Scientist: The surface this antibody Fv covers is mostly helical, with glutamates among small and branched hydrophobic residues and a short loop alongside. It belongs to the homeodomain-only protein from Aphidinae.

The target sequence is: MDFSNKAANNNIPLSDEVLEVLESQFNKVKTLHSTDLEIIAAELGVRDNDVKMWYTNRLAAWRRSQGLSDCFGQL

The starting Fv is: VH: QVQLVQSGAEVKKPGASVKVSCKAFGYTFTDNVMHWVRQAPGQGLEWVGWILPKKGYTRYAQKFQGRVTMTRDTSISTAYMELSRLRSDDTAVYYCARWKPGYGPQLDSWGQGTMVTVSS VL: DIQMTQSPSSVSASVGDRVTIACQASQYISSFFNWYQQRPGKAPQLLIYAAKNLASGVPSRFSGSGSGTDFTLTINSLQPEDFATYYCQQGLLNPMTFGGGTKLEIK

Predicted structure:
């Protein structure tokens, strides 16, 4: 299942350029602590709450895709 | 309107330390990253580091690691940059600058600059 | 570190001229790229953010273009107040880095 960055970014005021970077970071590391997200936000010049909200949505979407994969793997 | 007001010019000898202040007006100081950028006479701009005032997180450019300390006092909306073991090539104008949210670090508001002169 | 190579280092031009300043990043930075204007004796001011967006209060004679590694600032119909030094900057990776500057002088 392929999740779009737009689904994770529902009504979060992040530019396409920032979303590209966040998606790249998410694809490399699925587990980021609150402190890591705050530093990423500072480095990208965006609000930390926007990044945290994006990450929560994106992780939830990824977990749903993994759940579907796990179901198929059991069959 | 955003305004950043810096402390006055400093003259220092090699080996001393300097602490520059930057008082912020017109925005929520604690939620916005403050950057420090310097400019040697007749030269370009060089990033020193940033501080996030809410929790005091900092990042420093490698060349300043171990000599720079960035702090803040949230009760008076003031950021500080202290540079130790000063050398003559630290002579520069030091600026504080805040970022515009949304599109990477965009330094949309700058202090007036603080001239630090290091001479023997 | 990402090096920002700015050219030319200086340019002489007359009021009314069109001036183009180039900046190249040493690696891909998408549009995490800004332009600053610094008038003599003043702090820098944000001119263009995200490669092409005018900062608040910036006249429409300024425009920016580019993405990835190659970026351009264009000033159409140069005015007396535009004689300044222009700096490009990348904001993708720490340390944030600036070009060496382009000094725009009156001919």
């Amino acid at each position: 299942m392929d999740f779009s960055n737009k689904a994770a970014n529902n009504n979060i005021p992040l530019s396409d350029e920032v979303l590209e970077v966040l998606e790249s970071q998410f694809n490399k590391v699925k587990t980021l602590h609150s402190t890591d997200l705050e530093i990423i936000a500072a480095e990208l010049g965006v609000r930390d709450n926007d990044v945290k909200m994006w990450y929560t949505n994106r992780l939830a979407a990824w977990r749903r895709s993994q759940g579907l994969s796990d179901c198929f793997g059991q069959l | 309107q955003v305004q950043l007001v810096q402390s006055g010019a400093e003259v220092k000898k090699p080996g001393a330390s300097v602490k520059v202040s930057c008082k912020a007006f017109g925005y929520t100081f604690t939620d916005n990253v403050m950057h420090w950028v310097r400019q040697a006479p007749g030269q370009g701009l060089e990033w020193v580091g940033w501080i996030l005032p809410k929790k005091g997180y900092t990042r420093y450019a490698q060349k300043f690691q171990g000599r720079v300390t960035m702090t803040r006092d949230t009760s008076i909306s003031t950021a500080y940059m202290e540079l130790s073991r000063l050398r003559s090539d630290d002579t520069a104008v030091y600026y504080c600058a805040r970022w515009k949210p949304g599109y990477g670090p965009q330094l949309d508001s700058w202090g007036q600059g603080t001239m630090v002169t290091v001479s023997s | 570190d990402i090096q920002m190579t700015q050219s030319p280092s200086s340019v002489s031009a007359s009021v009314g001229d069109r001036v183009t300043i180039a900046c190249q990043a040493s690696q891909y930075i998408s549009s995490f790229f800004n332009w600053y204007q610094q008038r003599p004796g003043k702090a820098p001011q944000l001119l263009i953010y995200a490669a092409k967006n005018l900062a608040s209060g910036v006249p429409s004679r300024f425009s920016g273009s580019g993405s990835g590694t190659d970026f351009t600032l264009t000033i159409n119909s140069l005015q007396p107040e535009d004689f300044a030094t222009y700096y490009c900057q990348q904001g993708l990776l720490n340390p944030m880095t600036f070009g060496g500057g382009t000094k725009l002088e009156i001919k």

Numbering runs sequentially along each chain, without an antibody scheme. How do the two meet?

Colleague: Every structure and change in binding here is computed rather than measured. Heavy-chain CDR-H1 and CDR-H2 cover the target helix around Glu38, Ile39 and Ala42, while CDR-H3 reaches the target loop at Gly45. Light-chain Phe32 rests on a second helical patch.

Scientist: What would you expect heavy-chain Pro105→Gly with light-chain Phe32→Arg to do to binding?

Colleague: Probably weaken it, by the predictions, relative to the template, meaning the best design so far. The phenylalanine lies against target Glu17, Val18 and Val21, and the proline grazes Glu43 and Gly45. This candidate has no reliable modelled placement. A charge beside the valines or a looser CDR-H3 could be responsible, but the two changes cannot be separated.

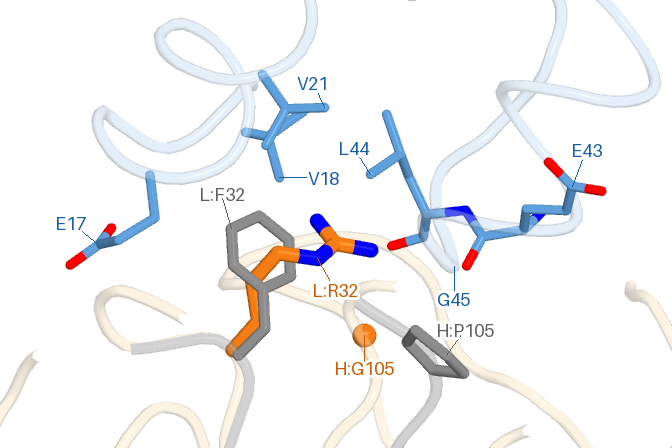
Light-chain Phe32→Arg and heavy-chain Pro105→Gly are overlaid on the template pose, old side chains gray and new ones orange, with target residues including Val18, Val21 and Leu44 in blue. Throughout, dashed lines are the polar contacts of just the one model drawn; the discussion ignores those that don't recur across predictions.

Scientist: Is heavy-chain Val33→Lys an upgrade over the template?

Colleague: No, it's a predicted downgrade. This CDR-H1 valine sits against target Ala42. The lysine's contacts are uncertain, but a long, charged side chain seems a poor partner for an alanine methyl group.

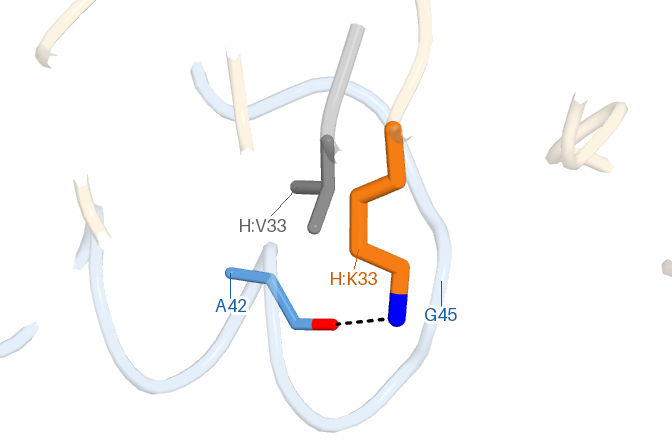
Heavy-chain Val33→Lys is shown with target Ala42 and Gly45.

Scientist: Is the light-chain Phe32→Trp candidate a better binder than the template?

Colleague: No, it's modelled as a poorer one. Tryptophan keeps an aromatic ring in CDR-L1, yet yields no dependable pose. The patch formed by target Glu17, Val18 and Val21 may accommodate a single ring more readily than the larger indole.

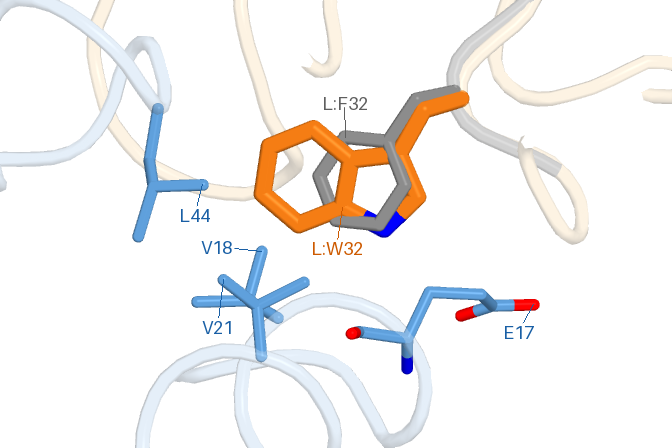
Light-chain Phe32→Trp is overlaid on the template pose beside target Glu17, Val18, Val21 and Leu44.

Scientist: Do heavy-chain Tyr57→His and Tyr103→Lys together leave binding intact?

Colleague: No, they're predicted to impair it. Heavy-chain Tyr57 lies against target Thr35 and Glu38 and hydrogen-bonds to the latter, while heavy-chain Tyr103 touches target Ser15. Histidine might fall short of that hydrogen bond, but the new contacts are unresolved, and neither change can take the blame alone.

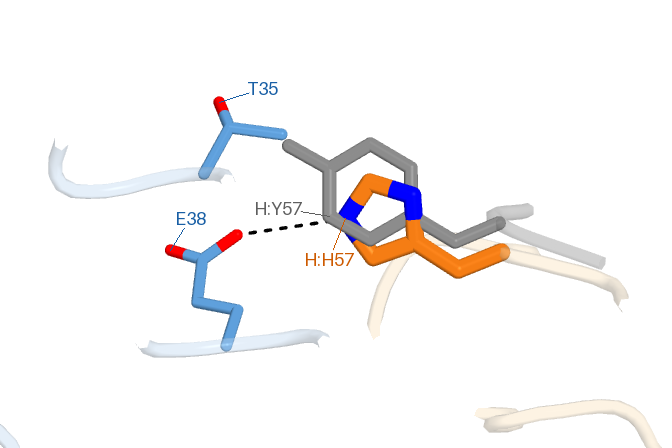
Heavy-chain Tyr57→His is shown with target Thr35 and Glu38.

Scientist: Does heavy-chain Gly102→Phe improve binding, or is it a liability?

Colleague: It's a computed liability. This CDR-H3 glycine makes a backbone-to-backbone hydrogen bond with target Gly45. The candidate cannot be placed with confidence, though a bulky ring plausibly obstructs such a close approach.

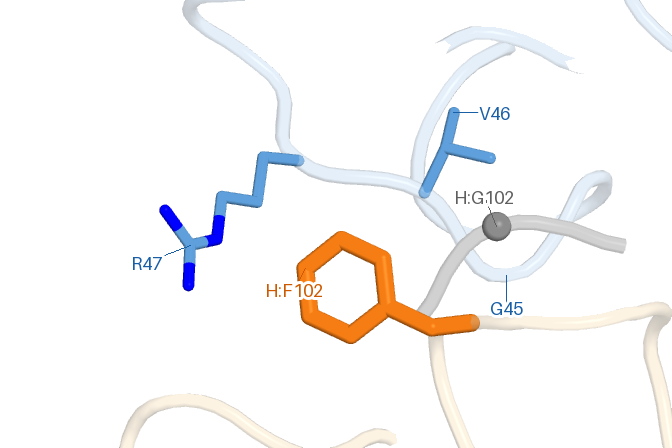
Heavy-chain Gly102→Phe is shown with target Gly45, Val46 and Arg47.

Scientist: What should heavy-chain Lys55→Trp do to binding strength, if anything?

Colleague: It's expected to weaken it. The CDR-H2 lysine lies along target Glu38 and forms a salt bridge with it. Where tryptophan would settle is unclear, but it cannot supply that charge pairing, which may explain the loss.

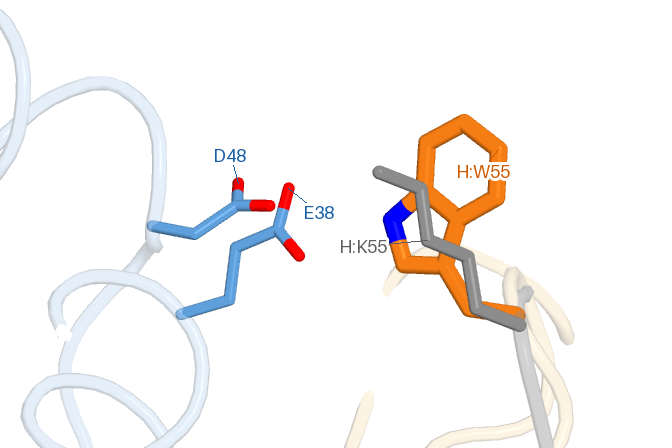
Heavy-chain Lys55→Trp is overlaid on the template pose with target Glu38 and Asp48.

Scientist: Would heavy-chain Tyr57→Asp be an upgrade?

Colleague: No, it's a downgrade in the predictions, with no trustworthy pose. Aspartate removes the ring that covers target Thr35 and Glu38. It also replaces a hydrogen-bond donor with a negative charge, which that glutamate would probably repel.

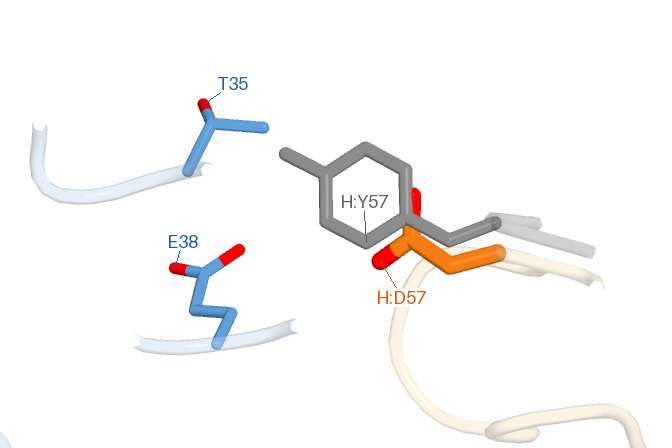
Heavy-chain Tyr57→Asp is shown with target Thr35 and Glu38.

Scientist: Does the heavy-chain Tyr103→Thr candidate bind better than the template?

Colleague: No, they're predicted to be on par, so the template stays. Tyrosine's contact with target Ser15 disappears, and threonine only brushes Gly45. That suggests the ring contributes little here.

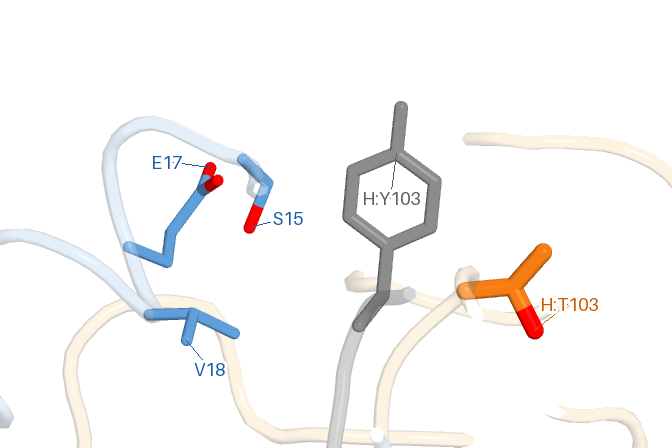
Heavy-chain Tyr103→Thr is shown with target Ser15, Glu17 and Val18.

Scientist: Does heavy-chain Tyr103→Arg leave binding intact?

Colleague: No, it impairs modelled binding. Losing the contact with target Ser15 is an unlikely cause, since threonine loses it too. Arginine's length or charge may be unsuitable despite the acidic surface, but without a credible pose the contacts offer no explanation.

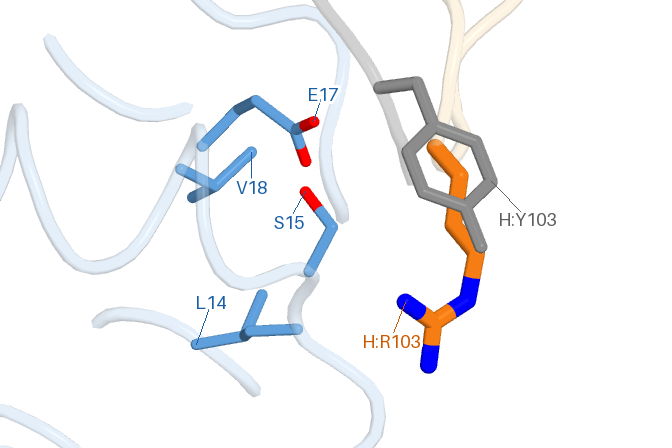
Heavy-chain Tyr103→Arg is shown with target Leu14, Ser15, Glu17 and Val18.

Scientist: Is heavy-chain Gly104→Ala an improvement or a liability?

Colleague: It's a predicted liability. The glycine's backbone hydrogen-bonds to that of target Leu44, and the alanine candidate has no settled placement. Even a methyl group may crowd this spot, or the loop may need backbone angles that favor glycine.

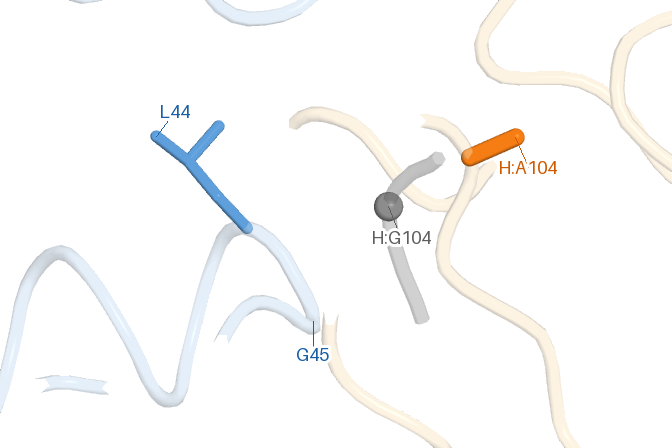
Heavy-chain Gly104→Ala is overlaid on the template pose beside target Leu44 and Gly45.

Scientist: What would you expect from light-chain Gly91→Ala?

Colleague: Probably stronger binding, according to the predictions, and this candidate becomes the template. Both residues only graze target Glu43 from CDR-L3, so the effect looks indirect. Heavy-chain Trp99 trades contact with target Val46 for Glu43 and gains a hydrogen bond to the Ala42 backbone. Heavy-chain Tyr103 leaves target Ser15 and gains a backbone hydrogen bond with Gly45, while heavy-chain Gly104 loses its bond to target Leu44. The added methyl may nudge CDR-H3 into a better fit.

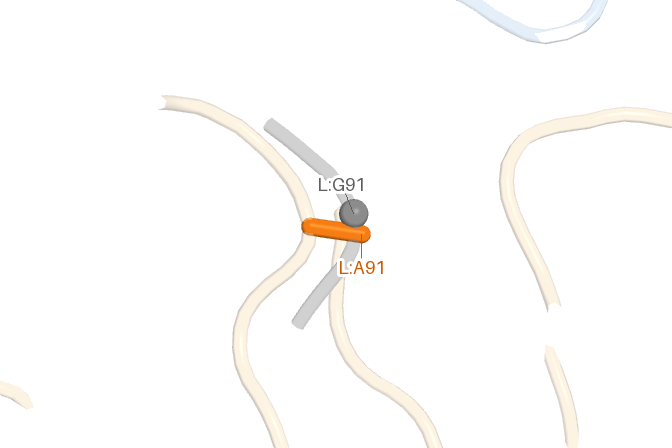
Light-chain Gly91→Ala is shown with no target residue near enough to draw.

Scientist: Is heavy-chain Trp99→Met an upgrade over that template?

Colleague: Yes, a large predicted upgrade, and it's carried forward. Tryptophan touches target Glu43 and Gly45 and hydrogen-bonds to Ala42, whereas methionine keeps only the Gly45 contact. Those losses don't explain the gain. Perhaps a slimmer, flexible side chain lets CDR-H3 settle with less strain.

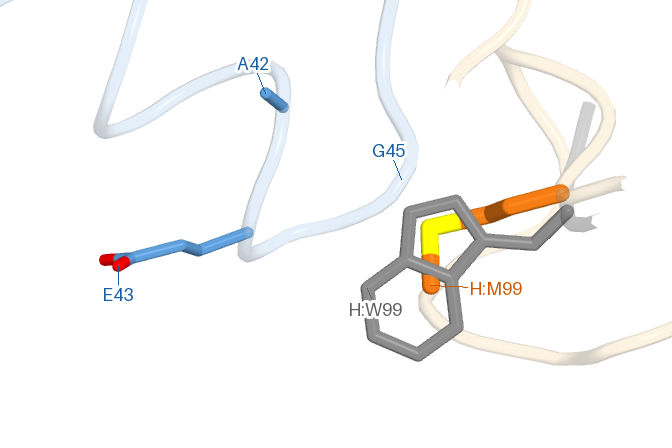
Heavy-chain Trp99→Met is shown with target Ala42, Glu43 and Gly45.

Scientist: Does heavy-chain Trp50→Lys make a better binder?

Colleague: No, a far poorer one, as modelled. This CDR-H2 tryptophan spans target Ile39, Ala42 and Glu43, and lysine exchanges that coverage for a salt bridge with Glu43. Heavy-chain Tyr57 also loses its hold on target Glu38, and heavy-chain Arg59 comes off target Ile39, although heavy-chain Leu52 and Met99 reach target Ala42. A charge pair apparently cannot replace the broad nonpolar face.

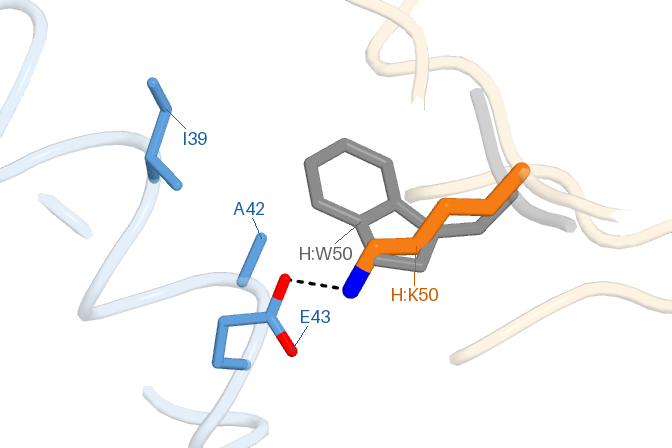
Heavy-chain Trp50→Lys is shown with target Ile39, Ala42 and Glu43.

Scientist: Do heavy-chain Pro101→Met and Tyr103→His leave binding intact?

Colleague: Yes, and they're predicted to improve it, so both enter the template. Proline touches target Arg47, whereas methionine lies across Ala41, Ala42 and Gly45. Histidine keeps tyrosine's backbone hydrogen bond with target Gly45. Elsewhere, heavy-chain Lys55 gains contact with target Glu38, heavy-chain Lys54 loses a salt bridge with target Asp48, and light-chain Ser31 leaves target Glu17. Covering the alanines is a plausible benefit, but neither change is tested alone.

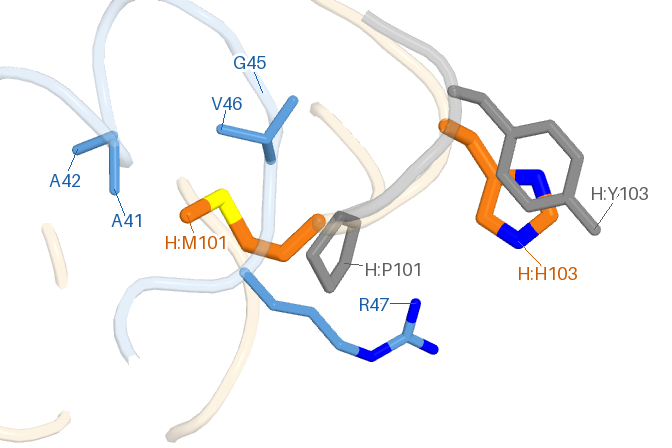
Heavy-chain Pro101→Met and Tyr103→His are shown with target Ala41, Ala42, Gly45, Val46 and Arg47.

Scientist: Does heavy-chain Tyr57→Arg help binding, or is it a liability?

Colleague: It's a liability in the predictions. Tyrosine now covers target Thr35, Glu38 and Ile39 and hydrogen-bonds to Glu38. Arginine merely skims Thr35 and Ile39, forming no salt bridge. Heavy-chain Lys55 also stops packing against target Glu38, though heavy-chain Leu52 and light-chain Asn94 gain contacts with target Ala42 and Glu43, respectively. Since aspartate also fares worse, tyrosine's ring and hydroxyl seem more useful than either charge.

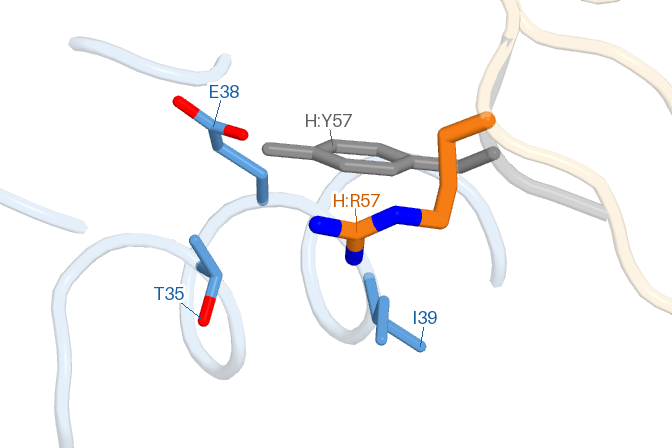
Heavy-chain Tyr57→Arg is shown with target Thr35, Glu38 and Ile39.

Scientist: What would heavy-chain Gly102→Val with light-chain Leu92→Trp do to binding?

Colleague: They're expected to weaken it greatly. Valine retains the backbone hydrogen bond with target Gly45, and tryptophan rests on Val21, which leucine hardly reaches. However, heavy-chain Met101 shifts from target Ala41 and Ala42 to Val46, and heavy-chain Trp50 loses target Ile39. Salt bridges appear from heavy-chain Lys54 and Arg59 to target Asp48 and Glu43, respectively, but apparently don't repay the lost packing. The earlier phenylalanine result makes replacing this glycine suspect, though either change could contribute.

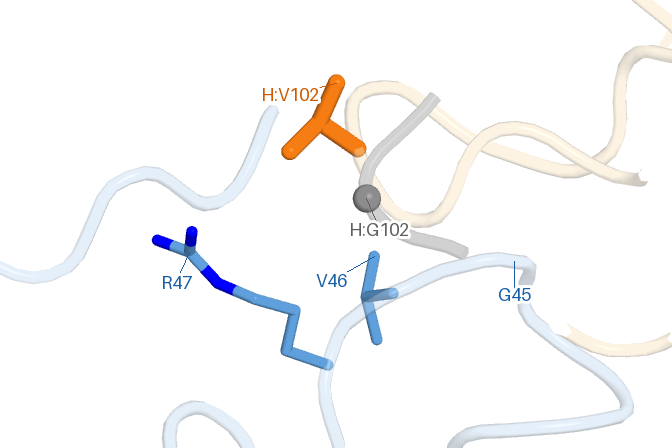
Heavy-chain Gly102→Val is shown with target Gly45, Val46 and Arg47.

Scientist: Which candidate ranks best overall?

Colleague: The one carrying light-chain Gly91→Ala and heavy-chain Trp99→Met, Pro101→Met and Tyr103→His. Its predicted binding is far better than the starting design's, with moderate confidence in the modelled interface.

Its sequence is: VH: QVQLVQSGAEVKKPGASVKVSCKAFGYTFTDNVMHWVRQAPGQGLEWVGWILPKKGYTRYAQKFQGRVTMTRDTSISTAYMELSRLRSDDTAVYYCARMKMGHGPQLDSWGQGTMVTVSS VL: DIQMTQSPSSVSASVGDRVTIACQASQYISSFFNWYQQRPGKAPQLLIYAAKNLASGVPSRFSGSGSGTDFTLTINSLQPEDFATYYCQQALLNPMTFGGGTKLEIK

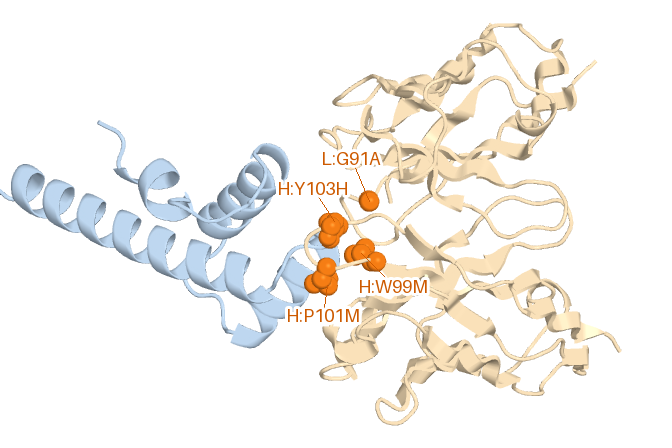
The whole final complex shows the target in pale blue and the binder in pale orange, with side chains that differ from the start as orange spheres.

Scientist: What does this target want from a binder?

Colleague: The predictions favor well-fitted nonpolar coverage of its helices. Heavy-chain Trp50 spreads over target Ile39, Ala42 and Glu43, compact heavy-chain Val33 meets target Ala42, and light-chain Phe32 covers target Glu17, Val18, Val21 and Leu44. Target Glu38 takes a salt bridge from heavy-chain Lys55 and a hydrogen bond from heavy-chain Tyr57.

Around target Gly45, they favor a close backbone approach, with hydrogen bonds from heavy-chain Gly102, His103 and Gly104. Flexible methionine suits heavy-chain position 99 and, alongside that histidine, position 101. Alanine at light-chain position 91 seems to help indirectly.

They disfavor adding side chains to those CDR-H3 glycines, enlarging light-chain Phe32, putting arginine at heavy-chain position 103, and trading the helix-covering side chains for charged ones, even when a new salt bridge results.